Mutating a nanobody against a bacterial DUF2283 domain-containing protein

The target is a DUF2283 domain-containing protein from bacteria: MKVTYDSKVDILRILFNNNPIVESDEEREGVIFDYDEQGKLVGIELLDASQQMDNPYTVEVKYAAG

The starting nanobody, numbered sequentially rather than by an antibody scheme: EVQLLESGGGEVQPGGSLRLSCAASGSTDSIYTDSWYRQAPGKQREWVSTIKQSGTTYYAESVKGRFTISRDNAKNTLYLQMSSLRAEDTAVYYCARFYLRIGPGVVLNYYWGQGTLVTVKP

Backbone model:
């Protein structure tokens, strides 16, 4: 998993694998999910990330055990 | 916190049908995507089907036309209707939910059920 914040364009990117992206959906305003041809999630883009969260320079990622 | 519980597995003859259920409990906010996976003995876990929050469905080529994924949002329950079952469909079937929550930061969560066994007898 790779997390990158580009402050010049205010986009937070999360990449889970390297499968080719076939479809991208804006599942919610400013939240894009990228899918491969099997519908598996490849990545997420958060647009205008500073408007969606308190501080995009301080990114907290939690992995909850289900 | 999300918990997932599969049910509906069992033994079936070739050509038969089963419907699997996955009851989800706990808080479901933000954005999520639900899937079924399966694992046959001695094999890696294999993706079977996905349903997006929008209702769009995807299927592995090996199950297209035989399996149907669906979700009842009012009951927070995911289903897999399996028909025309074959010996190669014998596996433990798992439901999975991925969701994203945005608050002070980003929370990514993957939840898995414990699995339900499907056996297709010769």
């Amino acid at each position: 998993m790779k997390v990158t914040y580009d402050s010049k364009v205010d986009i937070l990117r999360i990449l889970f694998n390297n499968n080719p992206i076939v479809e991208s959906d804006e599942e919610r305003e400013g939240v894009i999910f990228d899918y491969d041809e099997q519908g598996k999630l490849v990545g997420i883009e958060l647009l205008d990330a500073s408007q969606q969260m308190d501080n995009p320079y301080t990114v907290e990622v939690k992995y909850a055990a289900g | 916190e999300v918990q997932l519980l599969e049910s509906g597995g069992g033994e079936v003859q070739p050509g038969g049908s089963l419907r699997l259920s996955c009851a989800a409990s706990g808080s479901t906010d933000s954005i999520y995507t639900d899937s079924w996976y399966r694992q046959a003995p001695g094999k890696q876990r294999e993706w079977v089907s996905t349903i997006k929050q929008s209702g769009t469905t995807y299927y592995a080529e090996s199950v297209k036309g035989r399996f149907t994924i669906s979700r009842d949002n009012a009951k927070n329950t995911l289903y897999l209707q399996m028909s025309s079952l074959r010996a190669e469909d014998t596996a433990v079937y798992y439901c999975a939910r991925f969701y994203l929550r945005i608050g002070p930061g980003v929370v990514l969560n993957y939840y898995w059920g414990q699995g339900t066994l499907v056996t297709v007898k010769p």

All structures and outcomes below are computed predictions, and none comes from an experiment.

1. The first mutant carries I31D, which trades a hydrophobic side chain in the binder's CDR1 for a short, negatively charged one. The starting design cannot be placed reliably on the target, so what I31 touches is unknown. Note on I31D: predicted binding goes down, and the mutation is dropped. The mutant's placement is also uncertain. The position may prefer a nonpolar side chain, but there are no dependable contacts to explain the loss.

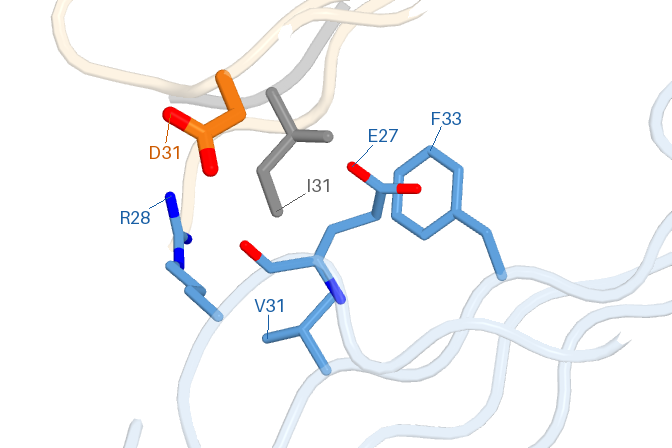
Binder mutation I31D with target E27, R28, V31 and F33, showing the old side chain in gray, the new one in orange and the target's residues in blue. Throughout, dashed lines are the polar contacts of just the one model drawn; a bond that most other predictions lack is treated as absent in the text.

2. V106N puts a polar amide in place of a small hydrophobic side chain in CDR3, whose partners in the starting design are likewise unknown. Owing to V106N, the modelled complex weakens, so valine stays. No trustworthy structure emerges for N106. If the position is buried on binding, asparagine would give up its hydrogen bonds to water, perhaps with nothing to replace them.

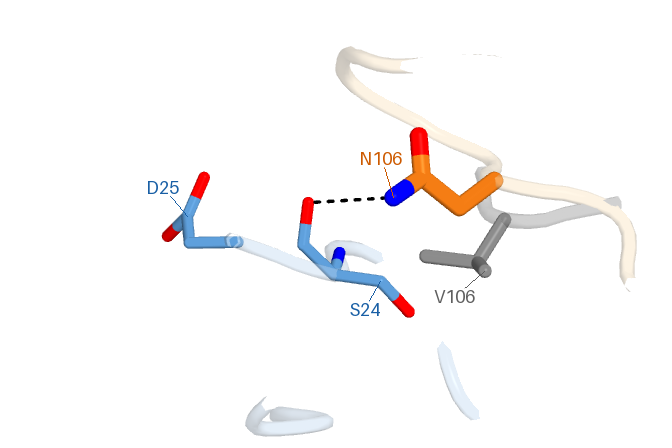
Binder mutation V106N with target S24 and D25, the old binder overlaid on the new pose.

3. S54R replaces a small CDR2 serine, with no established contacts, by a long, positively charged arginine. Flagging S54R: predicted binding is probably indistinguishable from that of the starting design, which remains the best design so far. The binding mode is still unresolved, and nothing suggests that the added charge finds a useful partner.

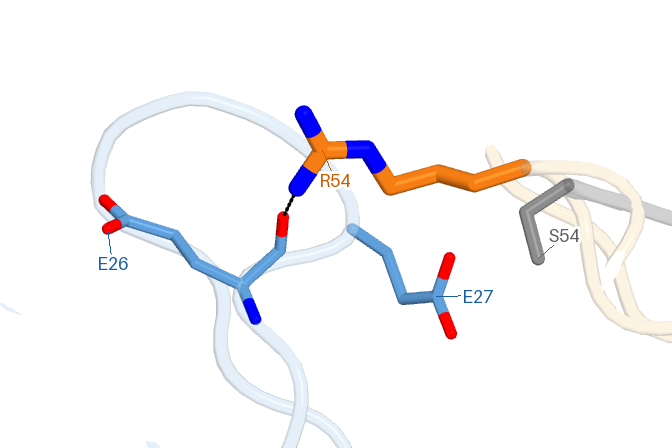
Binder mutation S54R with target E26 and E27.

4. L108I keeps the size and hydrophobicity of a CDR3 side chain but moves its branch closer to the backbone. The leucine's contacts cannot be assigned in the starting design. Note on L108I: predicted binding stays about where it was, and leucine is retained. This mutant has no dependable placement either, so it suggests only that the two isomers are interchangeable in this background.

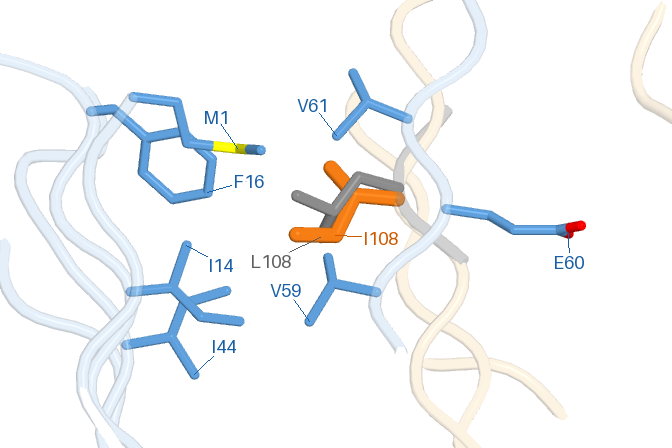
Binder mutation L108I with target M1, I14, F16, I44, V59, E60 and V61.

5. Y110F removes the hydroxyl from a CDR3 tyrosine whose partners are also undefined. Owing to Y110F, the modelled complex strengthens greatly, and this mutant becomes the best design so far. The binder now takes a credible position on the target. Its F110 ring rests against target F16, V61 and Y63, while its backbone hydrogen-bonds to the backbones of target K62 and A64, as neighboring strands do in a sheet. A likely reason for the gain is that this largely nonpolar patch suits a bare ring but offers a buried hydroxyl no partner.

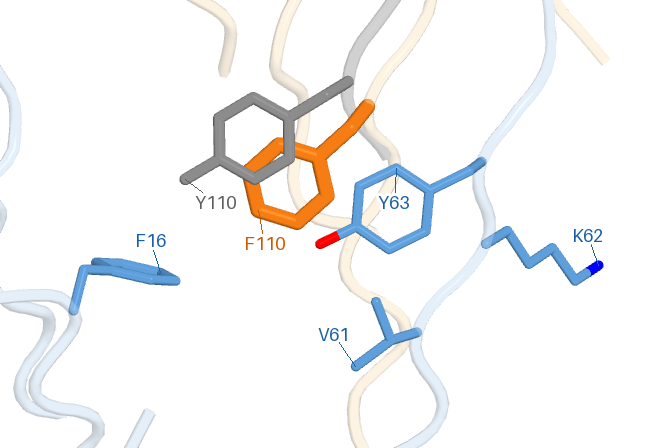
Binder mutation Y110F with target F16, V61, K62 and Y63.

6. V106Y and N109D come together in CDR3. In the best design so far, binder V106 nestles against target L12, L46 and M53 and pairs its backbone with target T58 and E60, while binder N109 only grazes target K62. Flagging V106Y with N109D: the mutant is predicted to be far looser than the best design so far, and both are discarded. The binder no longer has a clear placement. Tyrosine may be too bulky for the space that valine fills, which, with V106N, would point to a site for something small and nonpolar. The new charge at position 109 could also contribute.

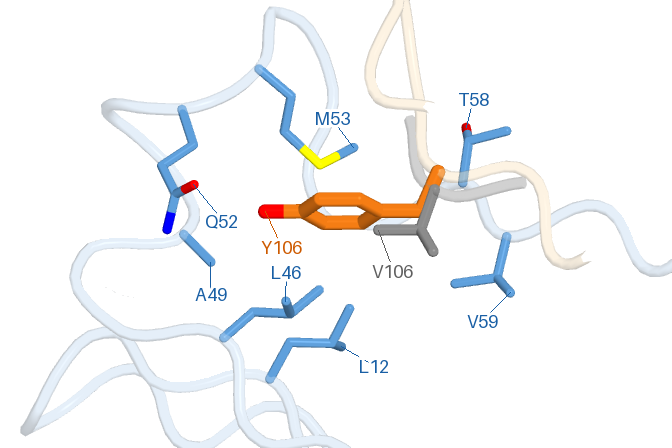
Binder mutation V106Y with target L12, L46, A49, Q52, M53, T58 and V59.

7. L108T shortens a CDR3 side chain and adds a hydroxyl. Binder L108 sits among target M1, I14, F16 and V59, and its backbone hydrogen-bonds to those of target E60 and K62. Note on L108T: predicted binding goes down sharply, and leucine stays. The structure is too uncertain to show what T108 touches. Threonine generally suits strands, so the likelier problem is that it underfills a hydrophobic pocket and brings a polar group into it. Isoleucine, tolerated in the starting design, branches as threonine does but keeps the nonpolar bulk.

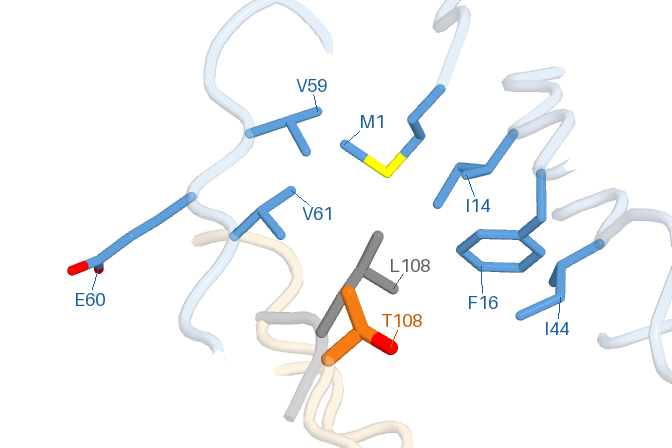
Binder mutation L108T with target M1, I14, F16, I44, V59, E60 and V61.

8. S30G and I31L alter adjacent CDR1 residues. Binder S30 brushes target R28, and binder I31 lies against target E27, R28, V31 and F33. Owing to this pair, the modelled complex weakens, and neither mutation is kept. G30 makes no lasting contact, L31 keeps the same neighbors as isoleucine, and a backbone hydrogen bond between binder D29 and target R28 disappears. Glycine may make the loop too flexible, or leucine may fit the same surface less snugly. This mutant cannot separate the two effects.

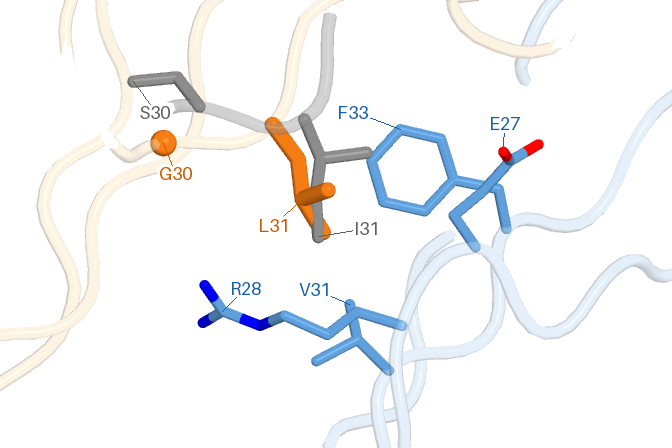
Binder mutations S30G and I31L with target E27, R28, V31 and F33.

9. L108N and F110Y add polar groups at two CDR3 positions, the second restoring the starting residue. Binder L108 contacts target M1, I14, F16 and V59, and binder F110 shares target F16 while also reaching V61 and Y63. Note on L108N with F110Y: predicted binding falls steeply, and the pair is rejected. No reliable arrangement of the complex remains. Undoing Y110F could be enough to explain this, so the cost of asparagine is unknown, although an amide seems a poor match for such nonpolar surroundings.

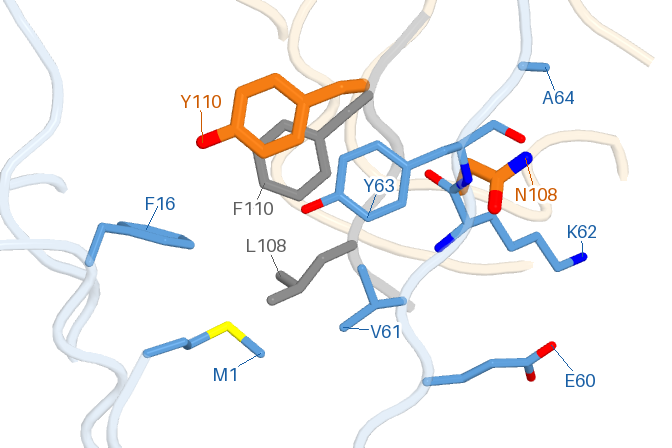
Binder mutations L108N and F110Y, overlaid on the earlier design's pose, with target M1, F16 and E60 through A64.

10. L108Q changes the same leucine alone, leaving binder F110 in place. It offers the pocket formed by target M1, I14, F16 and V59 a side chain of roughly similar size with a polar tip. Flagging L108Q: binding is expected to be much looser than in the best design so far, so leucine is again retained. The mutant cannot be positioned with confidence. Since glutamine and the smaller threonine both do badly, the pocket probably needs hydrophobic character as well as volume.

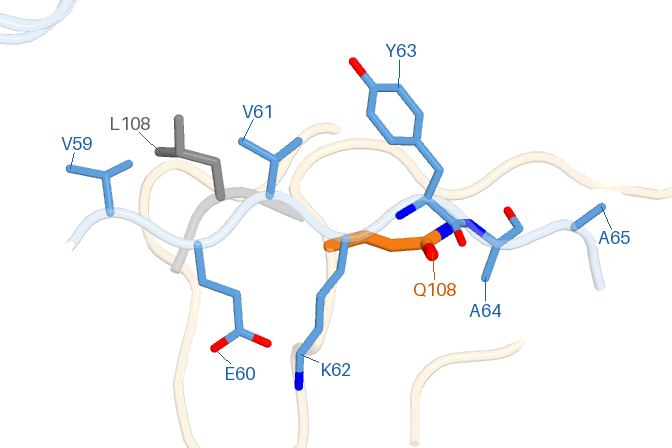
Binder mutation L108Q, overlaid on the earlier design's pose, with target V59 through A65.

11. F98W and I102R enlarge two CDR3 side chains. Binder F98 is tucked against target F16, F33, L41 and I44, and binder I102 leans on target Q52 and M53. Owing to these mutations, the modelled complex weakens severely, and neither is carried forward. The new contacts cannot be read from so uncertain a structure. Tryptophan may crowd a hydrophobic site that phenylalanine already fills, and arginine may place its charge where water cannot easily reach it. Either or both could be responsible.

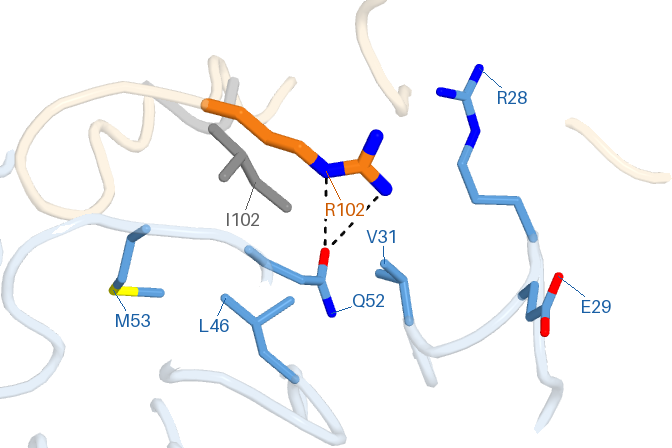
Binder mutation I102R with target R28, E29, V31, L46, Q52 and M53.

12. T33V in CDR1 is combined with P104K in CDR3. Binder T33 has only a glancing contact with target Y35, and binder P104 forms main-chain hydrogen bonds with target D54 and N55. Flagging T33V with P104K: the mutant is predicted to be tighter than the best design so far and takes its place. Binder V33, with a methyl where the hydroxyl was, now presses against target F33, while binder K104 keeps the main-chain bonds that proline had. Valine may extend the hydrophobic contact around target F33. Lysine may relax the loop or complement the negative charge of target D54, though no salt bridge appears. The gain cannot be assigned to either alone.

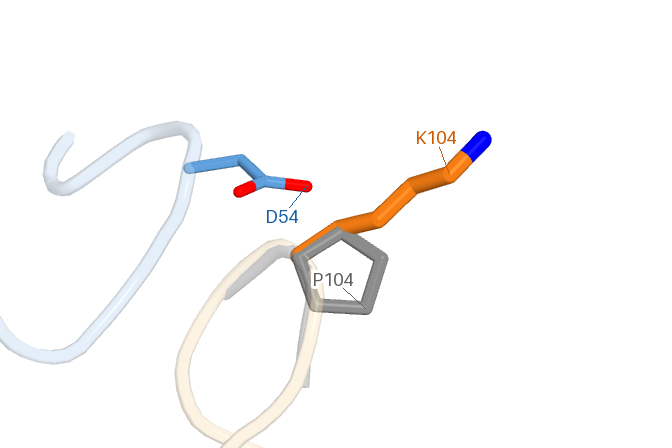
Binder mutation P104K with target D54.

13. Q53H and T56R both lie in CDR2. Binder Q53 scarcely reaches target E27, and binder T56 has no consistent partner. Note on Q53H with T56R: predicted binding goes up, and both join the best design so far. H53 now lies against target E27, and R56 forms a salt bridge with target E23. Elsewhere, binder G103 gains a main-chain hydrogen bond with target D54, while the bond between binder D29 and target R28 is lost, suggesting that it is dispensable. This stretch of the target is rich in acidic residues, which plausibly favors a long, positive side chain, and the histidine ring may add contact area. Their separate contributions are untested.

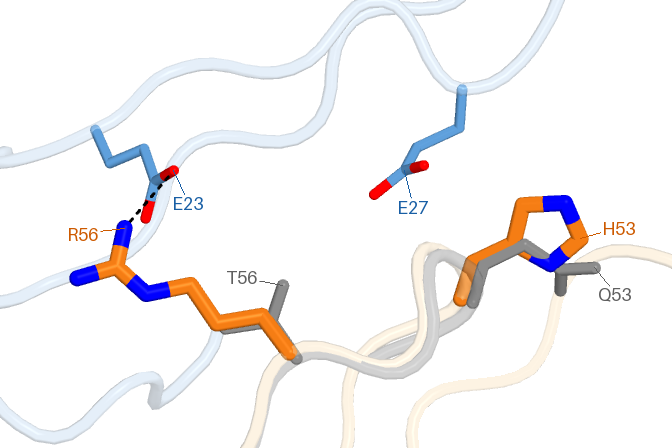
Binder mutations Q53H and T56R with target E23 and E27.

14. Y111G removes the side chain at the end of CDR3, where the binder's tyrosine covers target A64. Owing to Y111G, the modelled complex weakens, and tyrosine stays. G111 makes only faint contact with target A64, and farther along the loop binder V106 shifts its packing from target M53 to V59. The lost ring contact probably matters, and glycine's flexibility may also unsettle the backbone pairing next to binder F110.

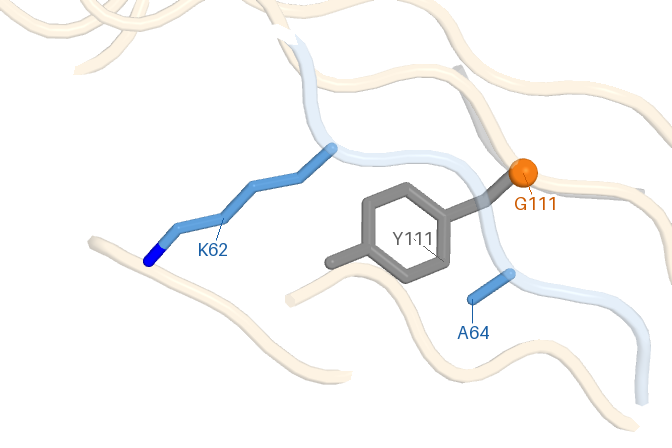
Binder mutation Y111G with target K62 and A64.

15. I102Y puts an aromatic ring in CDR3, where the binder's isoleucine meets target Q52 and M53. Flagging I102Y: predicted binding is probably looser than in the best design so far, and isoleucine is kept. Y102 retains those neighbors and adds target L46, and binder L100 gains contact with target I44 and L46. However, binder G103 loses its main-chain bond to target D54, and binder V106 again trades target M53 for V59. The larger side chain seems to displace the loop, an explanation that could also apply to the earlier arginine here. Extra contacts need not add up to a better fit.

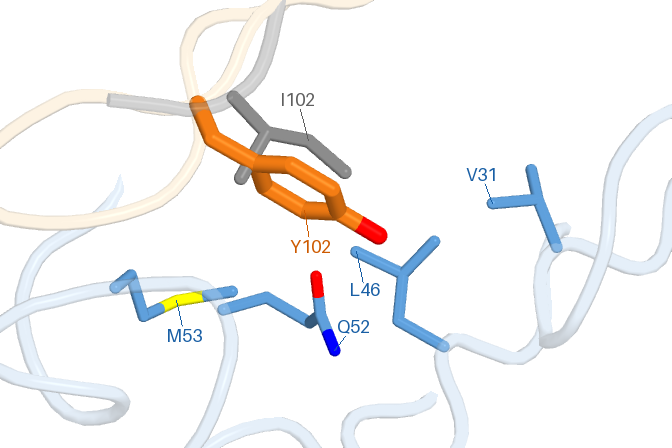
Binder mutation I102Y with target V31, L46, Q52 and M53.

16. F110P replaces the CDR3 phenylalanine that rests on target F16, V61 and Y63 and pairs its backbone with target K62 and A64. Note on F110P: predicted binding goes down by a wide margin, and phenylalanine stays. The mutant has no convincing position on the target. Proline lacks both the aromatic ring and the backbone amide hydrogen, so it probably disrupts side-chain packing and strand pairing at once.

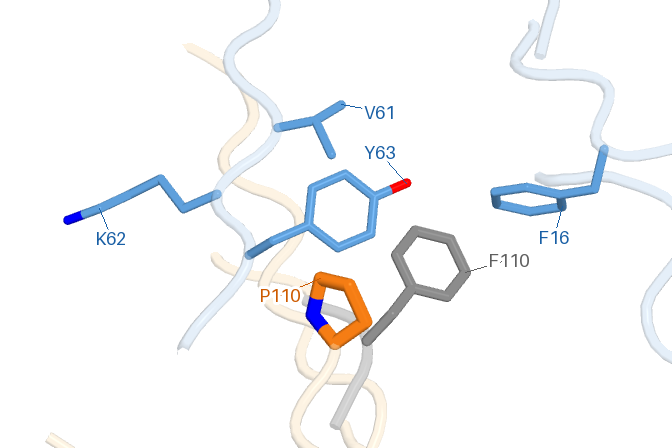
Binder mutation F110P with target F16, V61, K62 and Y63.

The best design overall is mutant 13, which carries T33V, Q53H, T56R, P104K and Y110F: EVQLLESGGGEVQPGGSLRLSCAASGSTDSIYVDSWYRQAPGKQREWVSTIKHSGRTYYAESVKGRFTISRDNAKNTLYLQMSSLRAEDTAVYYCARFYLRIGKGVVLNFYWGQGTLVTVKP

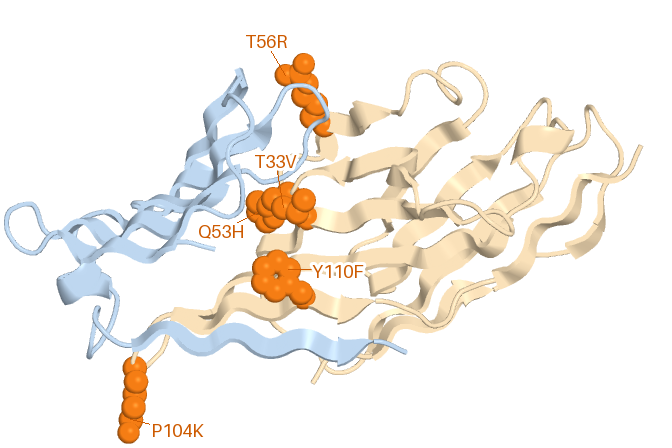
The whole final complex, with the target in pale blue, the binder in pale orange and the side chains that differ from the start as orange spheres.

This design is predicted to bind far better than the starting one, with moderate confidence in its modelled interface. The predictions favor a CDR3 that runs alongside the target's C-terminal strand, with binder V106, L108, F110 and framework W112 pairing their backbones with the target between T58 and G66. Their nonpolar surroundings appear to call for a small hydrophobic side chain at binder position 106, a leucine-sized one at 108 and a ring without a hydroxyl at 110, the clearest single gain. Binder I31, V33, F98, L100, I102 and Y111 extend the packing with aliphatic and aromatic side chains.

In CDR2, the predictions favor residues that complement the target's acidic stretch: binder K52 forms salt bridges with target E23 and D25, binder R56 pairs with target E23, and binder H53 rests on target E27. They disfavor polar replacements at binder positions 31, 106 and 108, tyrosine at 102, proline at 110 and glycine at 111. Larger rings at 98 and 106, arginine at 102 and glycine at 30 also look unfavorable, though each appears only alongside another mutation.